Biochemist: What is the starting design, and how does it sit? The target is a PaaI family thioesterase: MKTDTDYLDWLKDHFESSPYWKTLGISFHSLEKGDVCVKLVVTEKVKNINNTLHGGAIVSLLDVAISSTLRSLQPELVTTVSLTTNFINPAKLGKTVYATANVVSSKSRIQYVESEVLDEDGLIIANAVGVFSLIKKKD

The binder is a nanobody: DVQLVESGGGVVQPGGSLRLSCVASGYTSVLYIMGWYRQAPGKEREKVAHIGYAGFTNYADSAKGRFTISRDESKNTVYLQMNSLRPEDTAAYYCRAIELVSGNVYWGQGTLVTVSS

In silico complex, binder last:
């Protein structure tokens, strides 16, 4: 608990202080080992020309939900191998959207994952399936 | 306030089956994760399975292949179908849910499962 709590506190600060998270306005909504939710408010900075959340921002939110979930489970660095996304419903300016991820299967360094984005009312905005790789260090 | 009420526990022979139910009420935003944890006497509480709002499932290794988590169409009830039960599955089973907007975690009071010959 104490060691896990210290790591997760560091992880929160590490990700939330990154320039890309700050640029998009991404923050943790919740962060526990294996139970991660990230959020984003649809601001002028992340909208498309139709005043809905930009598809690139949606993909970014899906990706960081997966990477932060994997990093909550173990300390290894994570790299995206593939991420296949379905855009299902628009998220309008001013809405808050939430992303979560699930590890479907873990085969050594290869992580098979899925992720989804919901709005405040539980409307599904997007989902994804992906393959991520853990970067393990030698002892 | 969110309340989770479990049912379906009981006494069963090894190799038997039970179906647990958890009904949620009192939430003001969606319960984006619902799931089951268990605690055997003298042991720490452990995850058994969870299901996300869109139906993503996750299972502990001890549950894979024997247990199936599902969620009803209204999303306020989660089930755990437990097949091929073993004595080591004997535990109190707790429903857990996380409310989306508040981020709050809620637990049920538990339902007892006993697997004995």
């Amino acid at each position: 608990m104490k060691t896990d709590t210290d790591y997760l506190d560091w992880l929160k600060d590490h990700f939330e202080s990154s320039p890309y998270w700050k640029t998009l306005g991404i923050s943790f909504h919740s962060l526990e080992k294996g139970d991660v939710c990230v959020k984003l408010v649809v601001t002028e900075k992340v909208k498309n020309i139709n005043n809905t959340l930009h598809g690139g921002a949606i993909v970014s939110l899906l990706d960081v939900a997966i990477s932060s979930t994997l990093r909550s489970l173990q300390p290894e660095l994570v790299t995206t191998v593939s991420l296949t996304t379905n855009f299902i419903n628009p998220a309008k300016l001013g809405k808050t959207v939430y992303a979560t991820a699930n590890v479907v299967s873990s085969k050594s360094r290869i992580q098979y994952v899925e992720s989804e984005v919901l709005d405040e009312d539980g409307l599904i905005i997007a989902n994804a399936v992906g393959v991520f790789s853990l970067i393990k260090k030698k002892d | 306030d969110v309340q989770l009420v479990e049912s379906g526990g009981g006494v069963v022979q090894p190799g038997g089956s039970l179906r647990l139910s958890c009904v949620a009420s009192g939430y003001t935003s969606v319960l984006y994760i619902m799931g089951w944890y268990r605690q055997a006497p003298g042991k720490e509480r452990e995850k058994v399975a969870h299901i996300g709002y869109a139906g993503f499932t996750n299972y502990a290794d001890s549950a894979k292949g024997r247990f199936t988590i599902s969620r009803d169409e209204s999303k306020n009830t989660v089930y755990l179908q437990m097949n091929s039960l073993r004595p080591e599955d004997t535990a109190a089973y707790y429903c857990r849910a996380i409310e989306l907007v508040s981020g709050n975690v809620y637990w049920g009071q538990g339902t007892l499962v006993t697997v004995s010959s």

Structural biologist: The structures, and each change's effect on binding, are computed rather than measured. Numbering is sequential along each chain, not by an antibody scheme.

The nanobody lies across the target's beta strands. In CDR1, Val30 rests against target Gly122, and Tyr32 meets target Ser30, Cys37 and Thr100. In CDR2, Tyr53 and Phe56 provide packing, while Thr57 and Asn58 hydrogen-bond to target Asn102. In CDR3, Arg96 pairs with target Glu32 and Asp35, and Leu100 and Val101 make backbone hydrogen bonds to target His29.

Biochemist: Would F56N help or hurt the interaction?

Structural biologist: It is predicted to hurt. The binder's ring lies over target Asn102, Glu114, Ser115 and Glu116. Asparagine hydrogen-bonds to Glu116 but packs only against Glu114, and that bond probably cannot repay the lost surface.

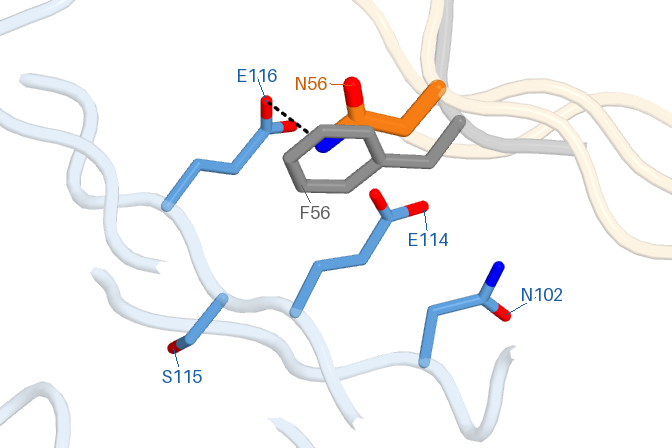
F56N beside target Asn102, Glu114, Ser115 and Glu116, with the old side chain gray, the new one orange and target residues blue. Dashes in these pictures mark polar contacts in a single prediction; only those that persist from model to model count as bonds in the text.

Biochemist: Quick check on L100T: gain, loss or wash?

Structural biologist: A large predicted loss. Binder Leu100 nestles against target Tyr98 and Leu118, which presumably suit a short, polar threonine poorly. The variant cannot be placed reliably, so its contacts are unknown.

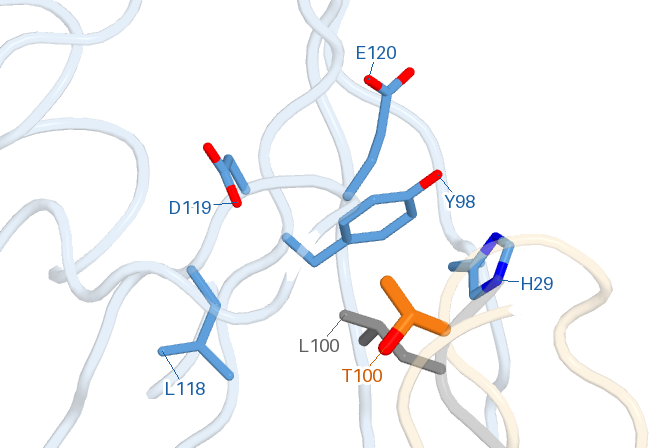
L100T with target His29, Tyr98 and Leu118.

Biochemist: Does V30K+A54Y+R96K lose or gain affinity?

Structural biologist: It loses a great deal of predicted affinity. In the starting binder, Val30 meets target Gly122, Ala54 grazes target Glu116 and Ile124, and Arg96 makes its salt bridges. No dependable binding arrangement emerges afterward, and no single change can be blamed.

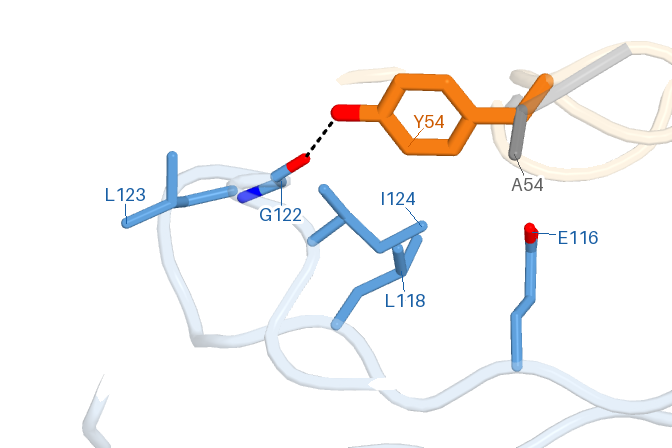
A54Y with target Glu116, Leu118 and Ile124.

Biochemist: Would V105R help or hurt?

Structural biologist: It is expected to help. This CDR3 valine hardly reaches target Glu32, whereas arginine lies against it, forms a salt bridge and hydrogen-bonds to target Ser30. Binder Lys47 also pairs with target Asp35. Length and positive charge seem to suit this acidic patch, and the variant becomes the running best.

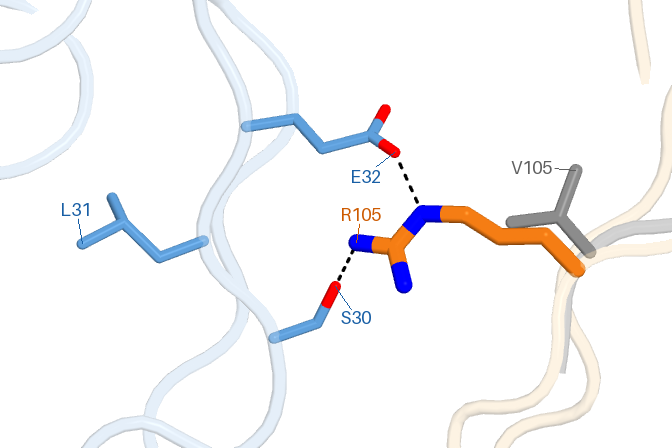
V105R with target Ser30 and Glu32.

Biochemist: From there, is R105T a gain, loss or wash?

Structural biologist: A predicted loss. Threonine, short and uncharged, only brushes target Glu32, giving up the salt bridge and the bond to target Ser30. A new backbone hydrogen bond from binder Gly103 to target His29 apparently fails to compensate, so Arg105 stays.

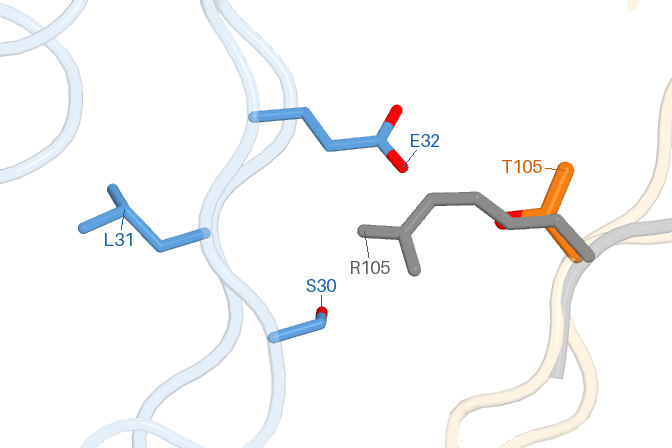
R105T with target Ser30 and Glu32.

Biochemist: Does S29H+Y53L+S102H lose or gain affinity against the running best?

Structural biologist: Its predicted affinity falls sharply. Binder Leu53 meets target Leu118 and Gly122, as tyrosine does. Binder position 29 loses a faint contact with target Glu120, and binder position 102 still skims target His29. These contacts don't explain so large a drop.

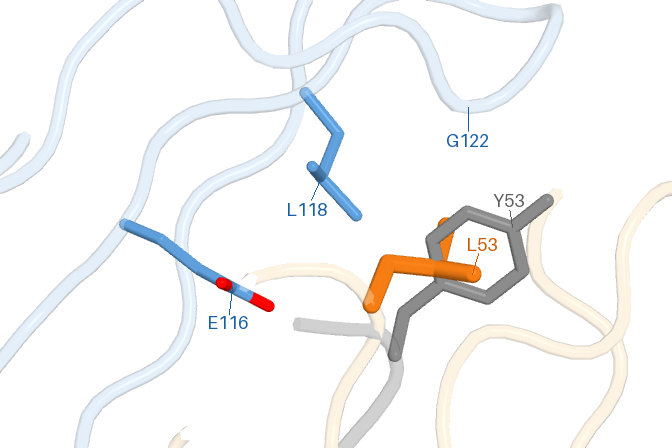
Y53L with target Glu116, Leu118 and Gly122.

Biochemist: Would G52M help or hurt?

Structural biologist: It helps, by the prediction. This CDR2 glycine has no lasting target contact, but methionine spreads over target Thr100, Ala101, Asn102 and Glu116, probably filling unused space. Binder Tyr53 gains a backbone hydrogen bond to target Glu116, binder Ala54 settles against target Ile124, and binder Phe56 trades target Asn102 and Ser115 for Asn127. Met52 joins Arg105 in the running best.

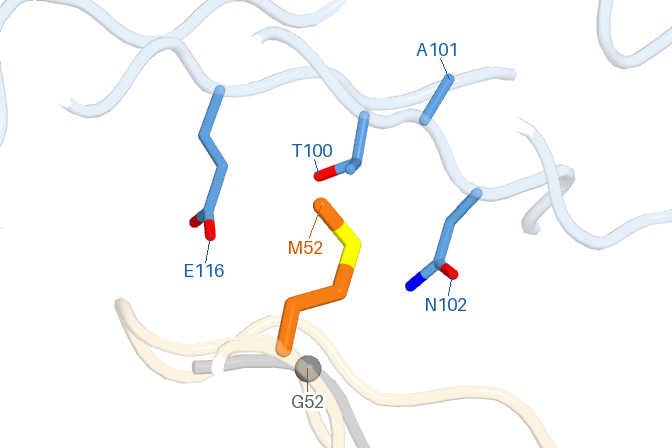
G52M with target Thr100, Ala101, Asn102 and Glu116.

Biochemist: And R96Y: gain, loss or wash?

Structural biologist: A computed loss. Arginine's salt bridges to target Glu32 and Asp35 give way to a glancing contact with Asp35, and binder Arg105 loses its bond to target Ser30. Removing positive charge beside those acids is the likely cost, even though binder Lys47 pairs with Asp35 instead.

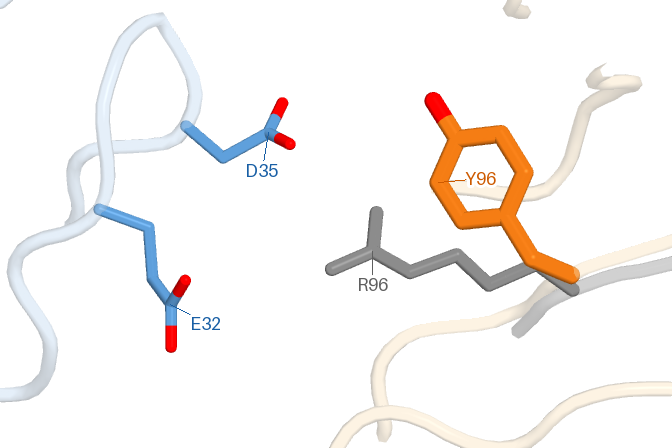
R96Y with target Glu32 and Asp35.

Biochemist: Does T57H lose or gain affinity?

Structural biologist: Neither: predicted affinity is about the same. Both residues hydrogen-bond to target Asn102 through the backbone, which may be why the swap matters little. The running best keeps Thr57.

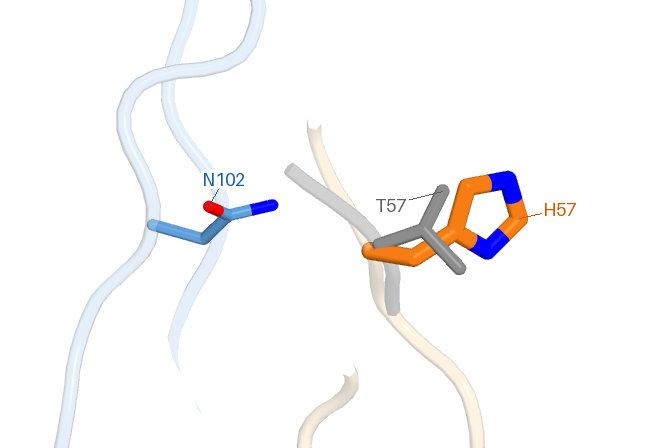
T57H with target Asn102.

Biochemist: Would A54K+F56L+S102R help or hurt?

Structural biologist: It is predicted to hurt badly. Binder Lys54 stretches along target Glu116, Leu118 and Ile124 and bonds to the Gly122 backbone, but binder positions 53 and 54 lose their backbone hydrogen bonds to Glu116. Binder Leu56 exchanges target Asn127 for Asn102, and binder Arg102 stays peripheral. The lost backbone bonds may matter, though the changes aren't separated here.

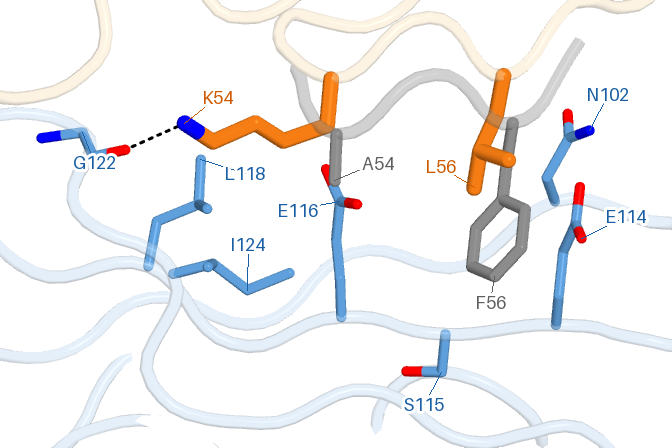
A54K+F56L with target Asn102, Glu114, Glu116, Gly122 and Ile124.

Biochemist: L100V: gain, loss or wash?

Structural biologist: A large modelled loss. Valine keeps the backbone bond to target His29 and the contact with Tyr98, but no longer packs against target Leu118 or Glu120. Since threonine also fares badly, leucine's reach seems important, and being nonpolar is not enough.

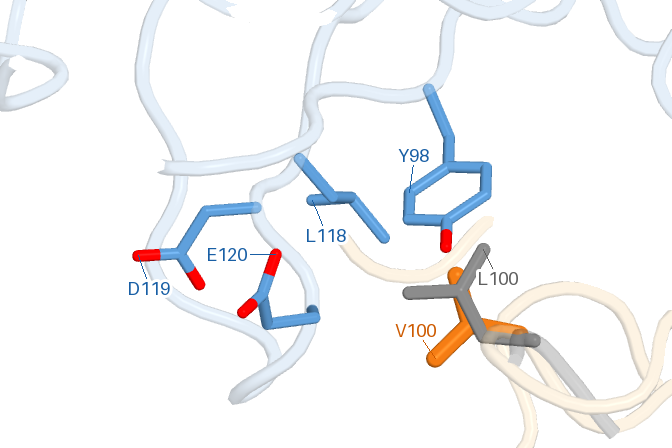
L100V with target Tyr98, Leu118 and Glu120.

Biochemist: Does A54R alone lose or gain affinity?

Structural biologist: It loses heavily in the prediction. Arginine lies against target Glu116, Leu118 and Ile124, yet the backbone bonds from binder positions 53 and 54 to Glu116 vanish, as in the lysine variant. A long side chain probably keeps this loop from seating closely.

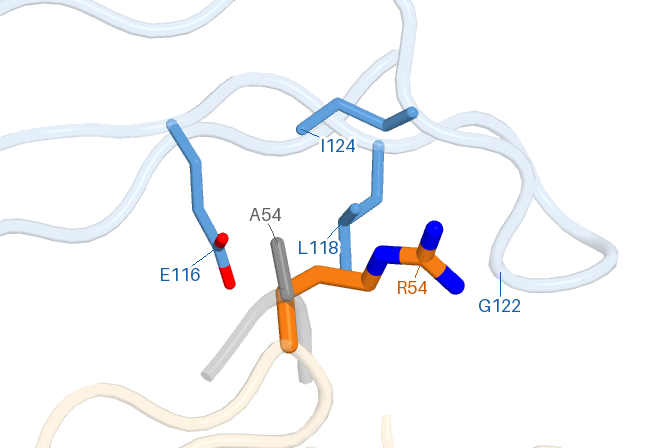
A54R with target Glu116, Leu118 and Ile124.

Biochemist: Would A54Y+L100F+S102T help or hurt?

Structural biologist: It is expected to hurt severely, and the complex is too uncertain to assign contacts. Rings replace binder Ala54, next to target Glu116 and Ile124, and binder Leu100, next to target Tyr98 and Leu118, while binder Ser102 is marginal to begin with. Crowding is plausible but can't be pinned on one change.

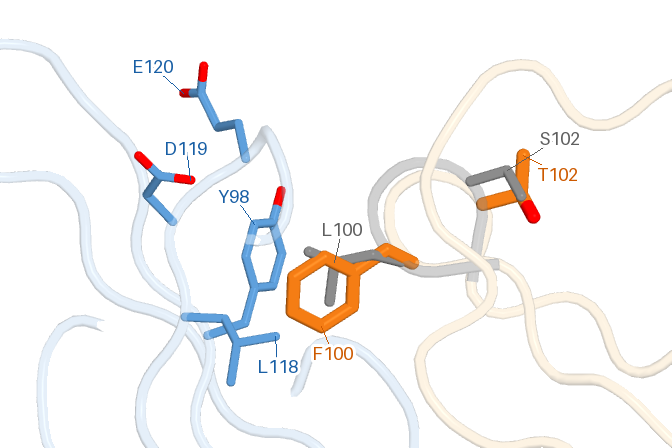
L100F+S102T with target Tyr98, Leu118 and Glu120.

Biochemist: Is Y53D a gain, loss or wash?

Structural biologist: A large predicted loss. Aspartate still touches target Leu118 but loses Gly122 and the backbone bond to Glu116. Its negative charge sits near that same glutamate, so repulsion probably adds to the loss of packing.

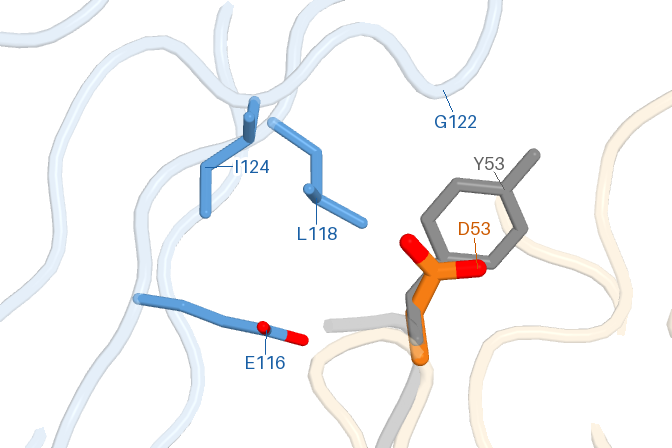
Y53D with target Glu116, Leu118 and Gly122.

Biochemist: Does F56W lose or gain affinity?

Structural biologist: It loses predicted affinity. Tryptophan keeps target Glu114 and Asn127 and adds Ser115, but binder Ala54 slips off target Ile124 and binder Leu100 off target Glu120. The bigger ring may disturb the fit elsewhere.

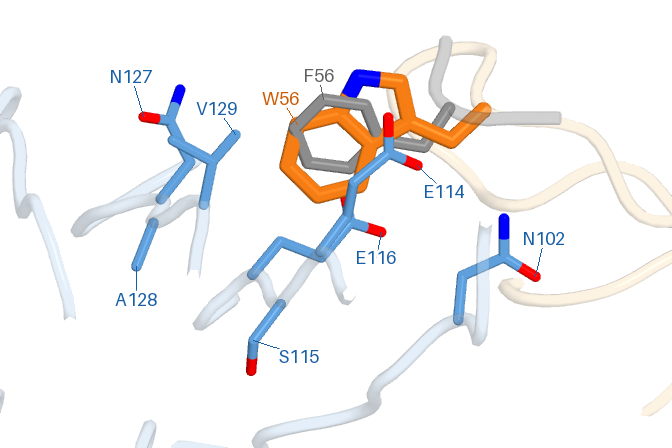
F56W with target Glu114, Ser115 and Asn127.

Biochemist: Would T28K+Y53I+I98K help or hurt?

Structural biologist: It is predicted to help, and becomes the running best. In CDR3, Ile98 scarcely meets target Asp35, whereas Lys98 forms a salt bridge with it, although binder Arg96 loses its bridge to target Glu32. Binder Ile53 keeps the backbone bond to target Glu116 and the packing on Leu118, trading Gly122 for Ile124. Binder position 28 has no stable target contact either way. Charge pairing and nonpolar packing may both contribute, but neither is isolated.

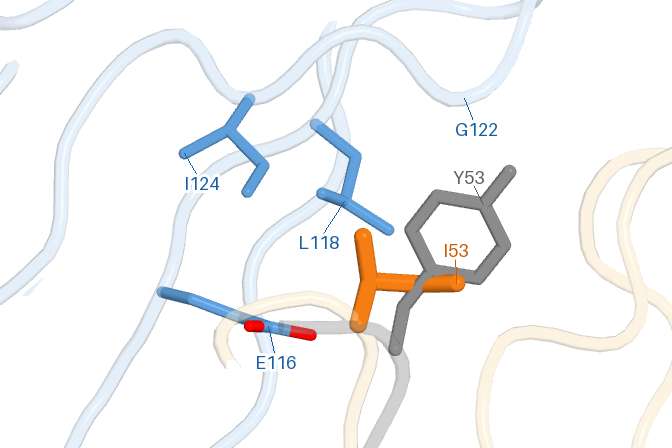
Y53I with target Glu116, Leu118, Gly122 and Ile124.

Biochemist: Which design is best overall?

Structural biologist: The one carrying T28K+G52M+Y53I+I98K+V105R, predicted to bind far better than the start, with a confidently modelled interface: DVQLVESGGGVVQPGGSLRLSCVASGYKSVLYIMGWYRQAPGKEREKVAHIMIAGFTNYADSAKGRFTISRDESKNTVYLQMNSLRPEDTAAYYCRAKELVSGNRYWGQGTLVTVSS

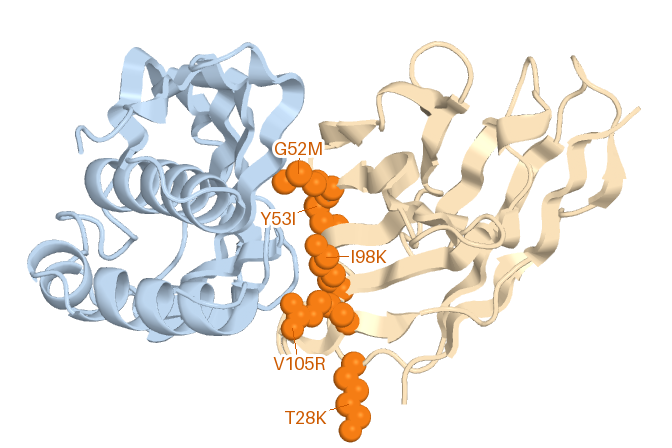
The whole final complex, target pale blue and binder pale orange, with side chains that differ from the start as orange spheres.

Biochemist: So what does this target want from a binder?

Structural biologist: The predictions favor a close-fitting CDR2: methionine at 52 over target Thr100 and Asn102, isoleucine or tyrosine at 53 against target Leu118, a small alanine at 54, and phenylalanine at 56 by target Glu114. Hydrogen bonds to target Glu116 and Asn102 secure that loop. In CDR3, they favor leucine at 100, spanning target Tyr98 and Leu118, and long, positive side chains at 96, 105 and possibly 98, near target Glu32 and Asp35.

They disfavor shortening binder Leu100, putting a bulky residue at 54, placing an acid at 53, swapping Phe56 for asparagine or tryptophan, and removing positive charge opposite the target's acidic patch.